# Mutating a nanobody against a Ruminococcus HPr protein

The target was an HPr family phosphocarrier protein from Ruminococcus.

Target sequence: MKSAFIRLSTIKEVQDFIKIVSGLDFEVDLKQGRYRVPATSLMGIFALDLGELIKLEFDAEKSGVVTHFFAPFIVEESK

Starting nanobody sequence: QVQLQESGGGLVQAGGSLRLSCAASGSTLIIFYMGWYRQAPGKEREQVAGILDDGTTEYADSVKGRFTISRDNDTVYLQMNSLKPEDTAVYYCAALAVRSMSLRNQYRYWGQGTQVTVSS

Computed backbone of the complex, before any changes:
Amino acid sequence: MKSAFIRLSTIKEVQDFIKIVSGLDFEVDLKQGRYRVPATSLMGIFALDLGELIKLEFDAEKSGVVTHFFAPFIVEESK
Amino acid sequence: QVQLQESGGGLVQAGGSLRLSCAASGSTLIIFYMGWYRQAPGKEREQVAGILDDGTTEYADSVKGRFTISRDNDTVYLQMNSLKPEDTAVYYCAALAVRSMSLRNQYRYWGQGTQVTVSS
């Protein structure tokens, strides 16, 4: 299991993120504080504080695909 | 200051259809997300369907192929076909609103709910 930090600052970025996730053939989870939701869940998106730091969690063997497609959203943890 | 008003619930025979609607009013906010949730007695509230402002939809597996969510501006609809007794619940409308295309200010709203009862 690996993770990356992302930030979705605009409605367009959230829309783009959702489209990328809908095209994946593997599971990715979003974690923020005590919330952990499938990235495909609109209910999950409804619960998160969008625009703040979100942890993207995925199987380590998918790291290349994840970093390629989600690169526009990936941020460093300290930022 | 968004108010969500559900309508269209009622009693229906199994195999029947209902159409729920939910109108958001009193807002200059952008309604980014609208969705339908339901809660049966003794159960947790669960997502039924959701729709974004760009038309992207999601459905719970238990309703796929039977329910259709659609949206016209700030009014959301749920067409429920082939209803089963297990669809009996209070159905709630939910919305996520923002002030601008930036996500700096997010507001979450819930309706008061509408009862759907499906008899066998």

Every structure described here, and every gain, loss or tie in binding, was computed rather than measured.

Variant 1. The predicted interaction with the target suffered greatly under Y33R+R108L (residues are numbered sequentially along each chain). In the starting nanobody, Y33 in CDR1 lay against target L42 and F46, while R108 in CDR3 touched target F46 and hydrogen-bonded to the backbone of F46 and L48. The variant could not be placed reliably on the target. Putting a charge beside hydrophobic residues and removing a hydrogen-bond donor were both plausible causes. The starting nanobody remained the template, meaning the best design so far and the parent of the next variant.

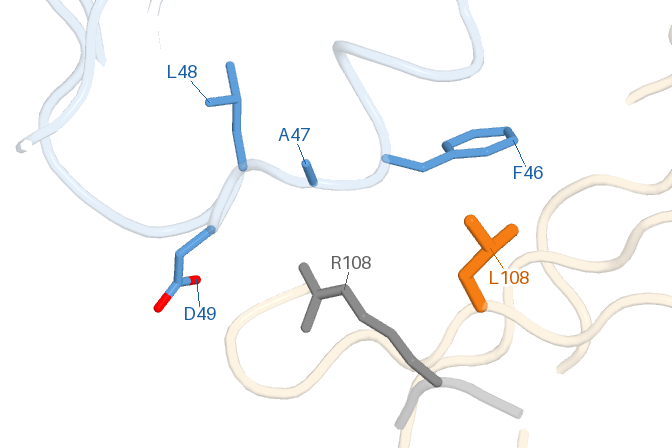
R108L near target F46, A47, L48 and D49, with the old side chain in gray, the new one in orange and target residues in blue. The close-ups each come from a single predicted structure, whose polar contacts are dashed; the discussion ignores those that don't recur across predictions.

Variant 2. With L52I+E58F, computed binding came out weaker than for the template. Both positions lie in CDR2, where L52 had contacted target L42, and E58 had rested against target S41 and L42 while hydrogen-bonding to the L42 backbone. No dependable complex emerged. Phenylalanine has no side-chain group to make that bond, which may explain the loss, although this variant did not separate the mutations.

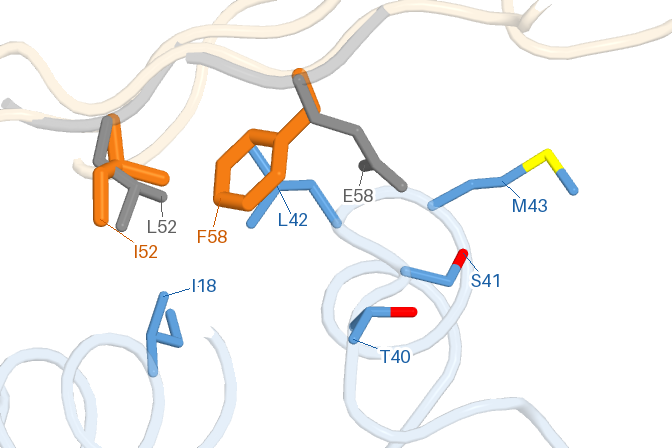
E58F and L52I, overlaid on the earlier design's pose, near target I18, T40, S41, L42 and M43.

Variant 3. F32T+A95V gave what was predicted to be a far poorer binder than the template. F32 in CDR1 had covered I11, V14 and Q15 on a target helix, whereas A95 in CDR3 only grazed target F46. The variant's binding mode was uncertain. Small, polar threonine probably covered the helix poorly, but extra bulk at binder position 95 could also have contributed.

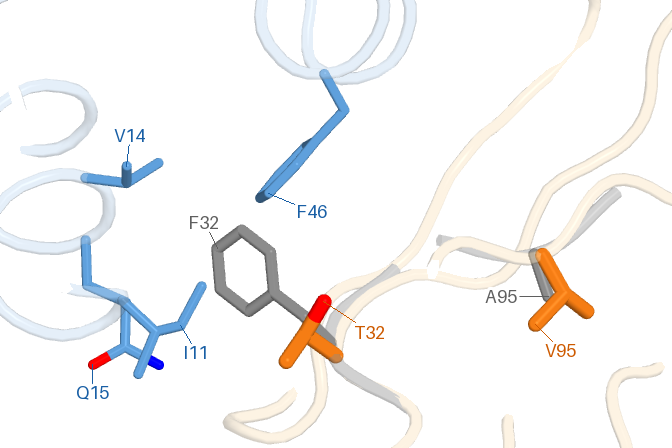
F32T and A95V beside target I11, V14, Q15 and F46.

Variant 4. For the binder carrying F32I, the modelled association was disfavored relative to the template. This single mutation replaced the ring facing target I11, V14 and Q15 with a smaller, branched side chain, and no trustworthy placement resulted. Hydrophobic character alone was apparently insufficient in these surroundings, perhaps because nothing nearby made up for the lost aromatic surface.

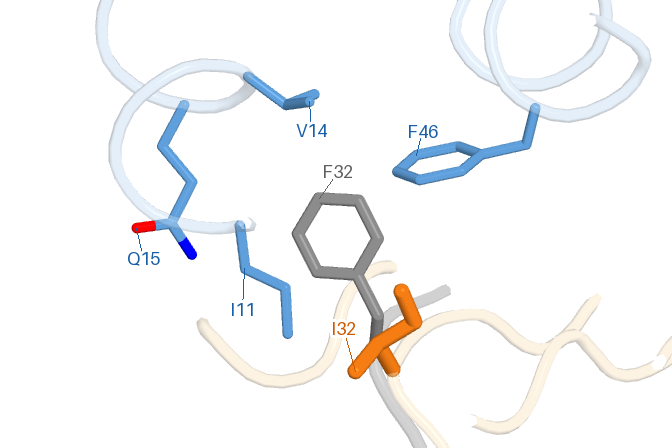
F32I beside target I11, V14, Q15 and F46.

Variant 5. The computed interaction between the target and the D54E+A94G+R108Y variant suffered severely. D54 in CDR2 had touched target Q15, while A94 and R108 in CDR3 had both met target F46. The new contacts could not be established. Glycine removes a methyl group and loosens the backbone, and tyrosine cannot reproduce arginine's spread of hydrogen-bond donors. Either could have hurt, as could the longer acid at binder position 54.

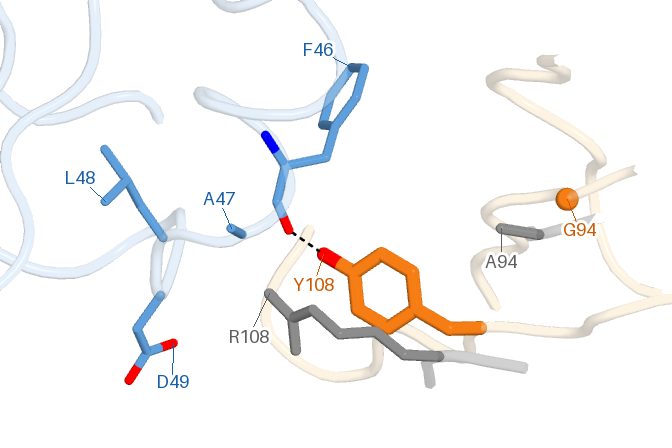
R108Y and A94G near target F46, A47, L48 and D49.

Variant 6. With F32Y+G50D, predicted binding came out far weaker than for the template. The first mutation added a hydroxyl to the ring lying over target I11, V14 and Q15. The second put a carboxylate in CDR2, where glycine had only brushed target L42. Burying polar groups without partners is costly, but with no reliable structure, that explanation remained a guess at either site.

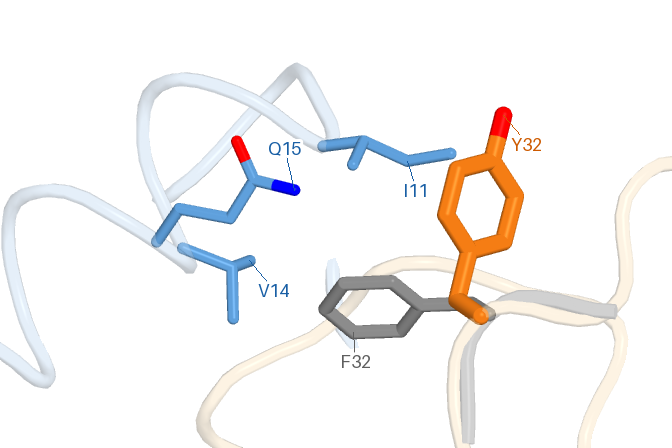
F32Y, overlaid on the earlier design's pose, near target I11, V14 and Q15.

Variant 7. G50N+T56K+L103F was expected to make a much poorer binder than the template. In CDR2, G50 had made marginal contact with target L42, and T56 with target I18 and L42. L103 in CDR3 had nestled against target S9, T10 and L50, with a main-chain hydrogen bond to S9. All the replacements were larger, so crowding was a reasonable suspicion, but the modelled complex was too uncertain to locate any clash.

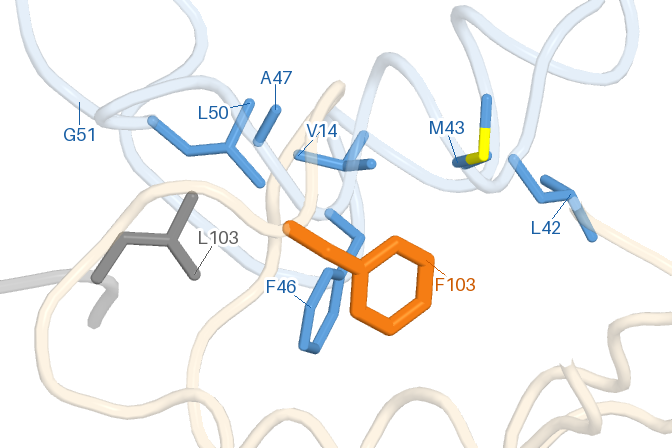
L103F, overlaid on the earlier design's pose, with target V14, L42, M43, F46, A47, L50 and G51.

Variant 8. For the binder carrying M101Q, the predicted association was on par with the template. M101 in CDR3 had leaned on target I11 and shared a backbone-to-backbone hydrogen bond with it. Glutamine lost the packing but kept the bond, suggesting that the main chain mattered more here than the side chain. The template stayed unchanged.

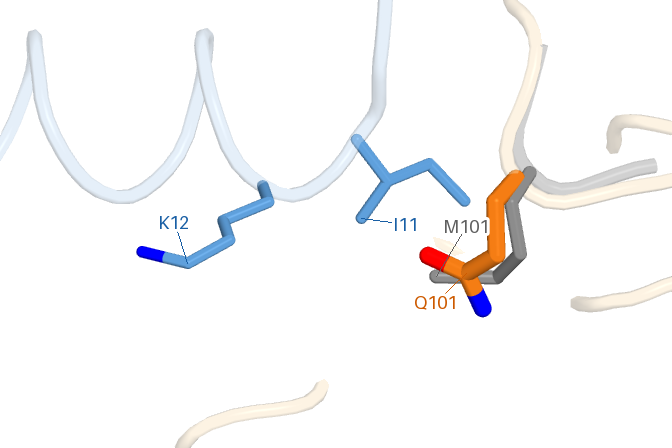
M101Q beside target I11 and K12.

Variant 9. The modelled interaction with the target benefited from E58D+M101Q+S102Q. The shorter D58 kept the hydrogen bond to the target L42 backbone and the contact with L42, but no longer rested against target S41. Binder Q101 retained its backbone bond to target I11, and Q102 only skimmed target S9 and T10. Elsewhere, the binder's framework residue Q47 gained a hydrogen bond to the target M43 backbone. Since M101Q alone had been neutral, the shorter acid may have allowed a closer fit, though its effect was not isolated. This variant became the template.

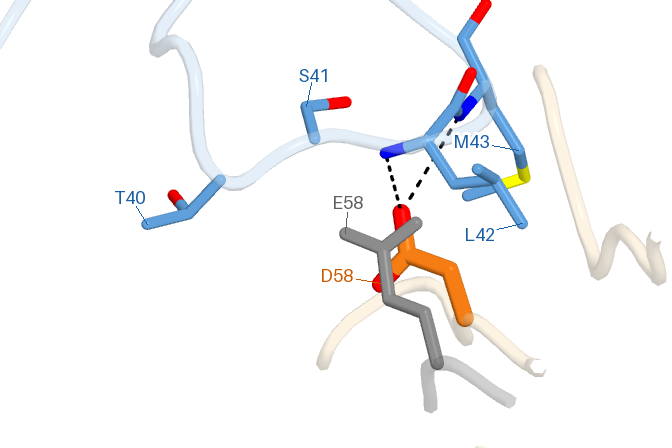
E58D beside target T40, S41, L42 and M43.

Variant 10. With Y33W+R108M, computed binding came out far weaker than for the new template. Binder Y33 had contacted target L42 and F46, and binder R108 had hydrogen-bonded to the backbone of target F46 and L48. No convincing arrangement was found for the variant. Methionine cannot supply those bonds, and tryptophan may have been too large. Every replacement of R108 had fared very badly, though always in company with other mutations.

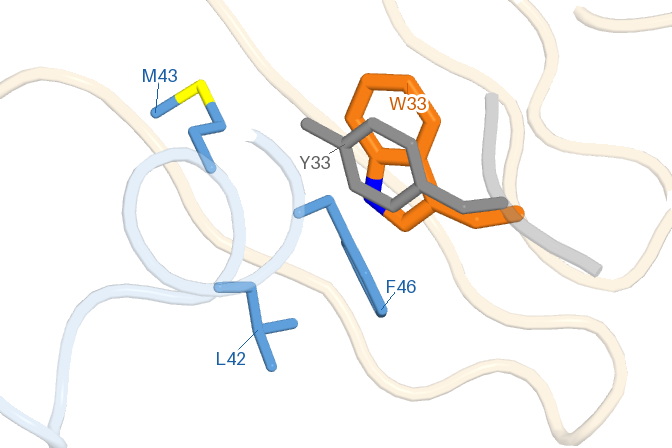
Y33W near target L42, M43 and F46.

Variant 11. L52I+Q106K yielded a better predicted binder than the template. Binder I52 touched target L42 and F46, as leucine had. In CDR3, K106 preserved glutamine's packing and hydrogen bond with target L50, and added contact and a salt bridge with target D49. Binder D58 also reached target M43, while binder L96 lost touch with target F46. The salt bridge was a tempting explanation, but paired mutations could not show which was responsible. Both were carried forward.

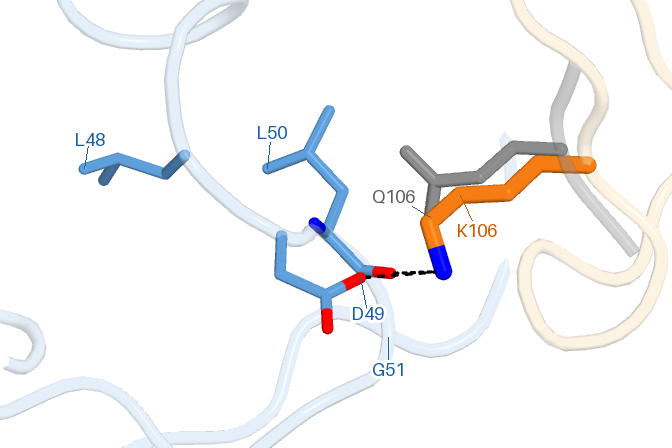
Q106K beside target L48, D49, L50 and G51.

Variant 12. For the binder carrying D53F, the computed association was disfavored relative to the template. D53 in CDR2 had hydrogen-bonded to target Q15, whereas phenylalanine lay against target I11 and Q15. Binder L96 regained contact with target F46, but binder R108 lost its bond to the target L48 backbone. With F32 still occupying the same helix, the added ring apparently did not repay the lost hydrogen bonding.

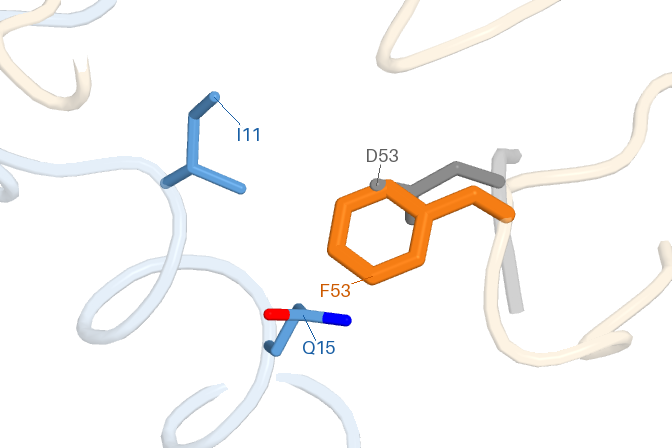
D53F beside target I11 and Q15.

Variant 13. The predicted interaction between the target and the K106Q variant improved. Restoring glutamine removed the salt bridge to target D49 but kept the contact with target L50 and the bond to its backbone. The binder also lost contacts from F32 to target Q15 and from L103 to target L50, along with a bond from D58 to the target M43 backbone. These losses did not explain the gain. The variant became the template, and because it differed from variant 9 only by L52I, the earlier improvement could now be traced to isoleucine rather than to the salt bridge.

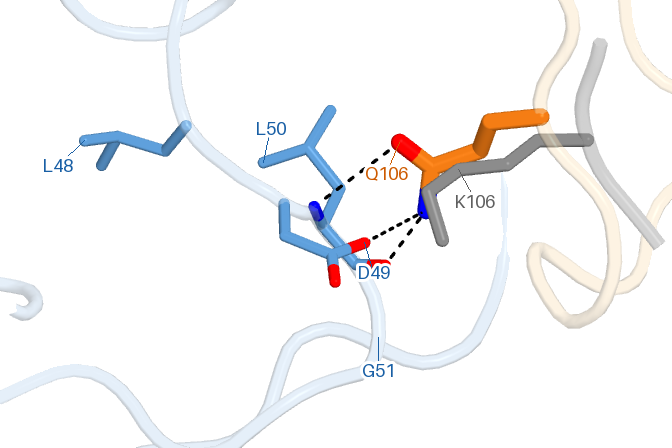
K106Q beside target L48, D49, L50 and G51.

Variant 14. With L103Y, modelled binding came out far weaker than for the template. The main-chain bond to target S9 survived, but the residue's packing shifted from target S9 and T10 to T10, I11 and V14. Binder Q106 stopped resting against target L50, while binder L96 picked up target F46. The larger ring seemingly disturbed how CDR3 sat on the target loops. That reading also fitted variant 7, which had phenylalanine here.

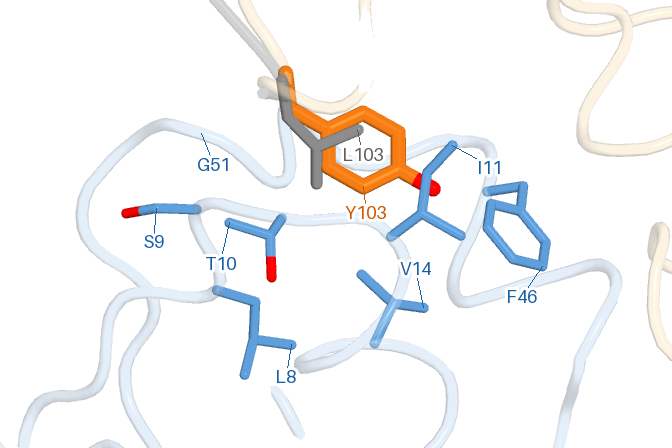
L103Y among target L8, S9, T10, I11, V14, F46 and G51.

Variant 15. D53F, now on the template with Q106 restored, was again predicted to give a poorer binder. The ring once more exchanged a hydrogen bond to target Q15 for contact with target I11 and Q15. Binder D54 took up a bond to Q15, and binder L103 regained target L50, yet these did not offset the change. The penalty therefore did not appear to depend on lysine at binder position 106.

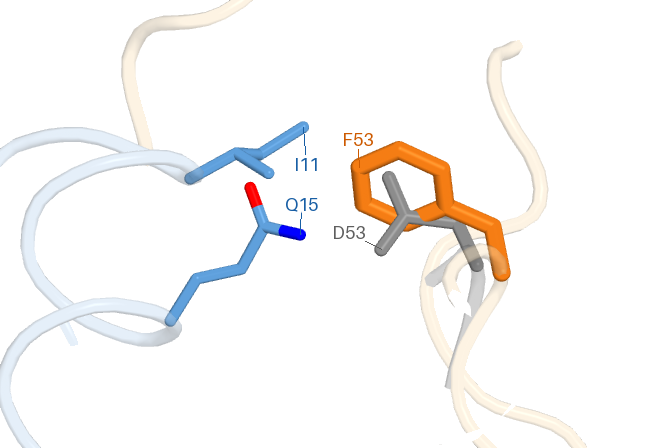
D53F near target I11 and Q15.

Variant 16. For the binder carrying F32I+D53F, the predicted association was favored over the template. Binder F32 had contacted target I11, V14 and F46, and isoleucine kept I11 and F46. Binder F53 gave up aspartate's bond to target Q15 but touched I11, Q15 and now also F46. Further contacts formed from binder Y33 to target M43 and from binder T56 to target L42, and binder D58 bonded to the M43 backbone. Each mutation had been unfavorable alone, although F32I was tested on an earlier template. The smaller residue at 32 probably made room for the new ring to reach target F46, while that ring replaced the lost aromatic surface. The pair entered the template.

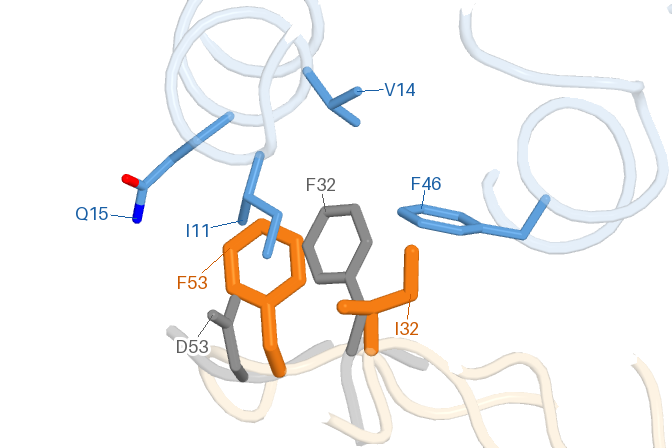
F32I and D53F beside target I11, V14, Q15 and F46.

Variant 17. The computed interaction with the target suffered under I32L+F53Y+D54E. Binder L32 still met target I11 and F46, and E54, like aspartate, hardly reached target Q15. Binder Y53 kept target I11 and Q15 and added a hydrogen bond to Q15, but lost F46. Binder I30 gained contact with target I11, while Y33 lost target M43 and R108 lost its bond to the target A47 backbone. Withdrawal of the ring from F46 may have outweighed the new bond, though no mutation was isolated. The template was retained.

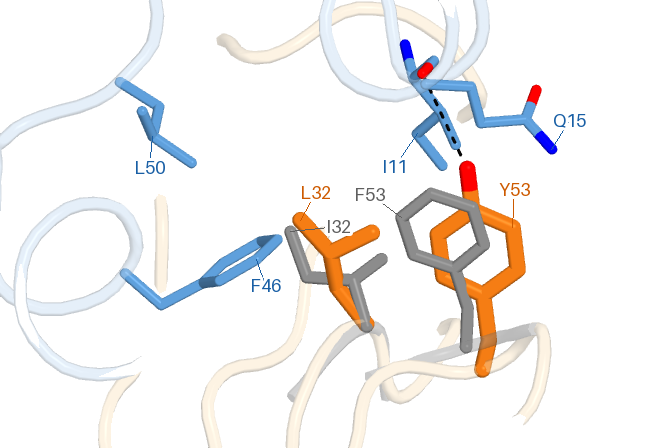
F53Y and I32L near target I11, Q15, F46 and L50.

The best design overall was variant 16, which carried F32I+L52I+D53F+E58D+M101Q+S102Q relative to the start. It was predicted to bind far better than the starting nanobody, and its interface was modelled with confidence.

Final sequence: QVQLQESGGGLVQAGGSLRLSCAASGSTLIIIYMGWYRQAPGKEREQVAGIIFDGTTDYADSVKGRFTISRDNDTVYLQMNSLKPEDTAVYYCAALAVRSQQLRNQYRYWGQGTQVTVSS

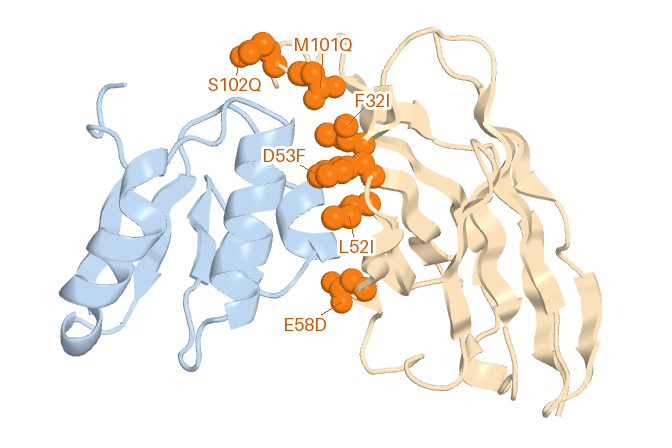
The whole final complex, with the target in pale blue, the binder in pale orange and side chains that differ from the start as orange spheres.

The predictions favored a binder that fitted hydrophobic side chains closely around target I11, M43 and F46. Binder I32, Y33, I52 and F53 all converged on F46, with I32 and F53 also covering I11. Shape mattered as much as hydrophobicity: isoleucine was preferred to leucine at 52, and phenylalanine at 53 helped only alongside isoleucine at 32.

Around this core, the favored design hydrogen-bonded to the target's backbone. Binder Q47 and the short acid D58 served the target L42 and M43 segment, binder R108 reached target F46, A47 and L48, and neutral glutamine at 106 suited target L50 better than lysine did. Binder positions 101 and 103 used their own main chains to bond to target I11 and S9. Position 101 accepted methionine or glutamine, whereas 103 did best with leucine.

The predictions argued most directly against tyrosine at binder position 103 and against making F32I or D53F alone. On the less certain evidence of combined mutations, they also discouraged replacing binder Y33 or R108, enlarging G50, adding polarity at 32 or putting an aromatic ring at 58.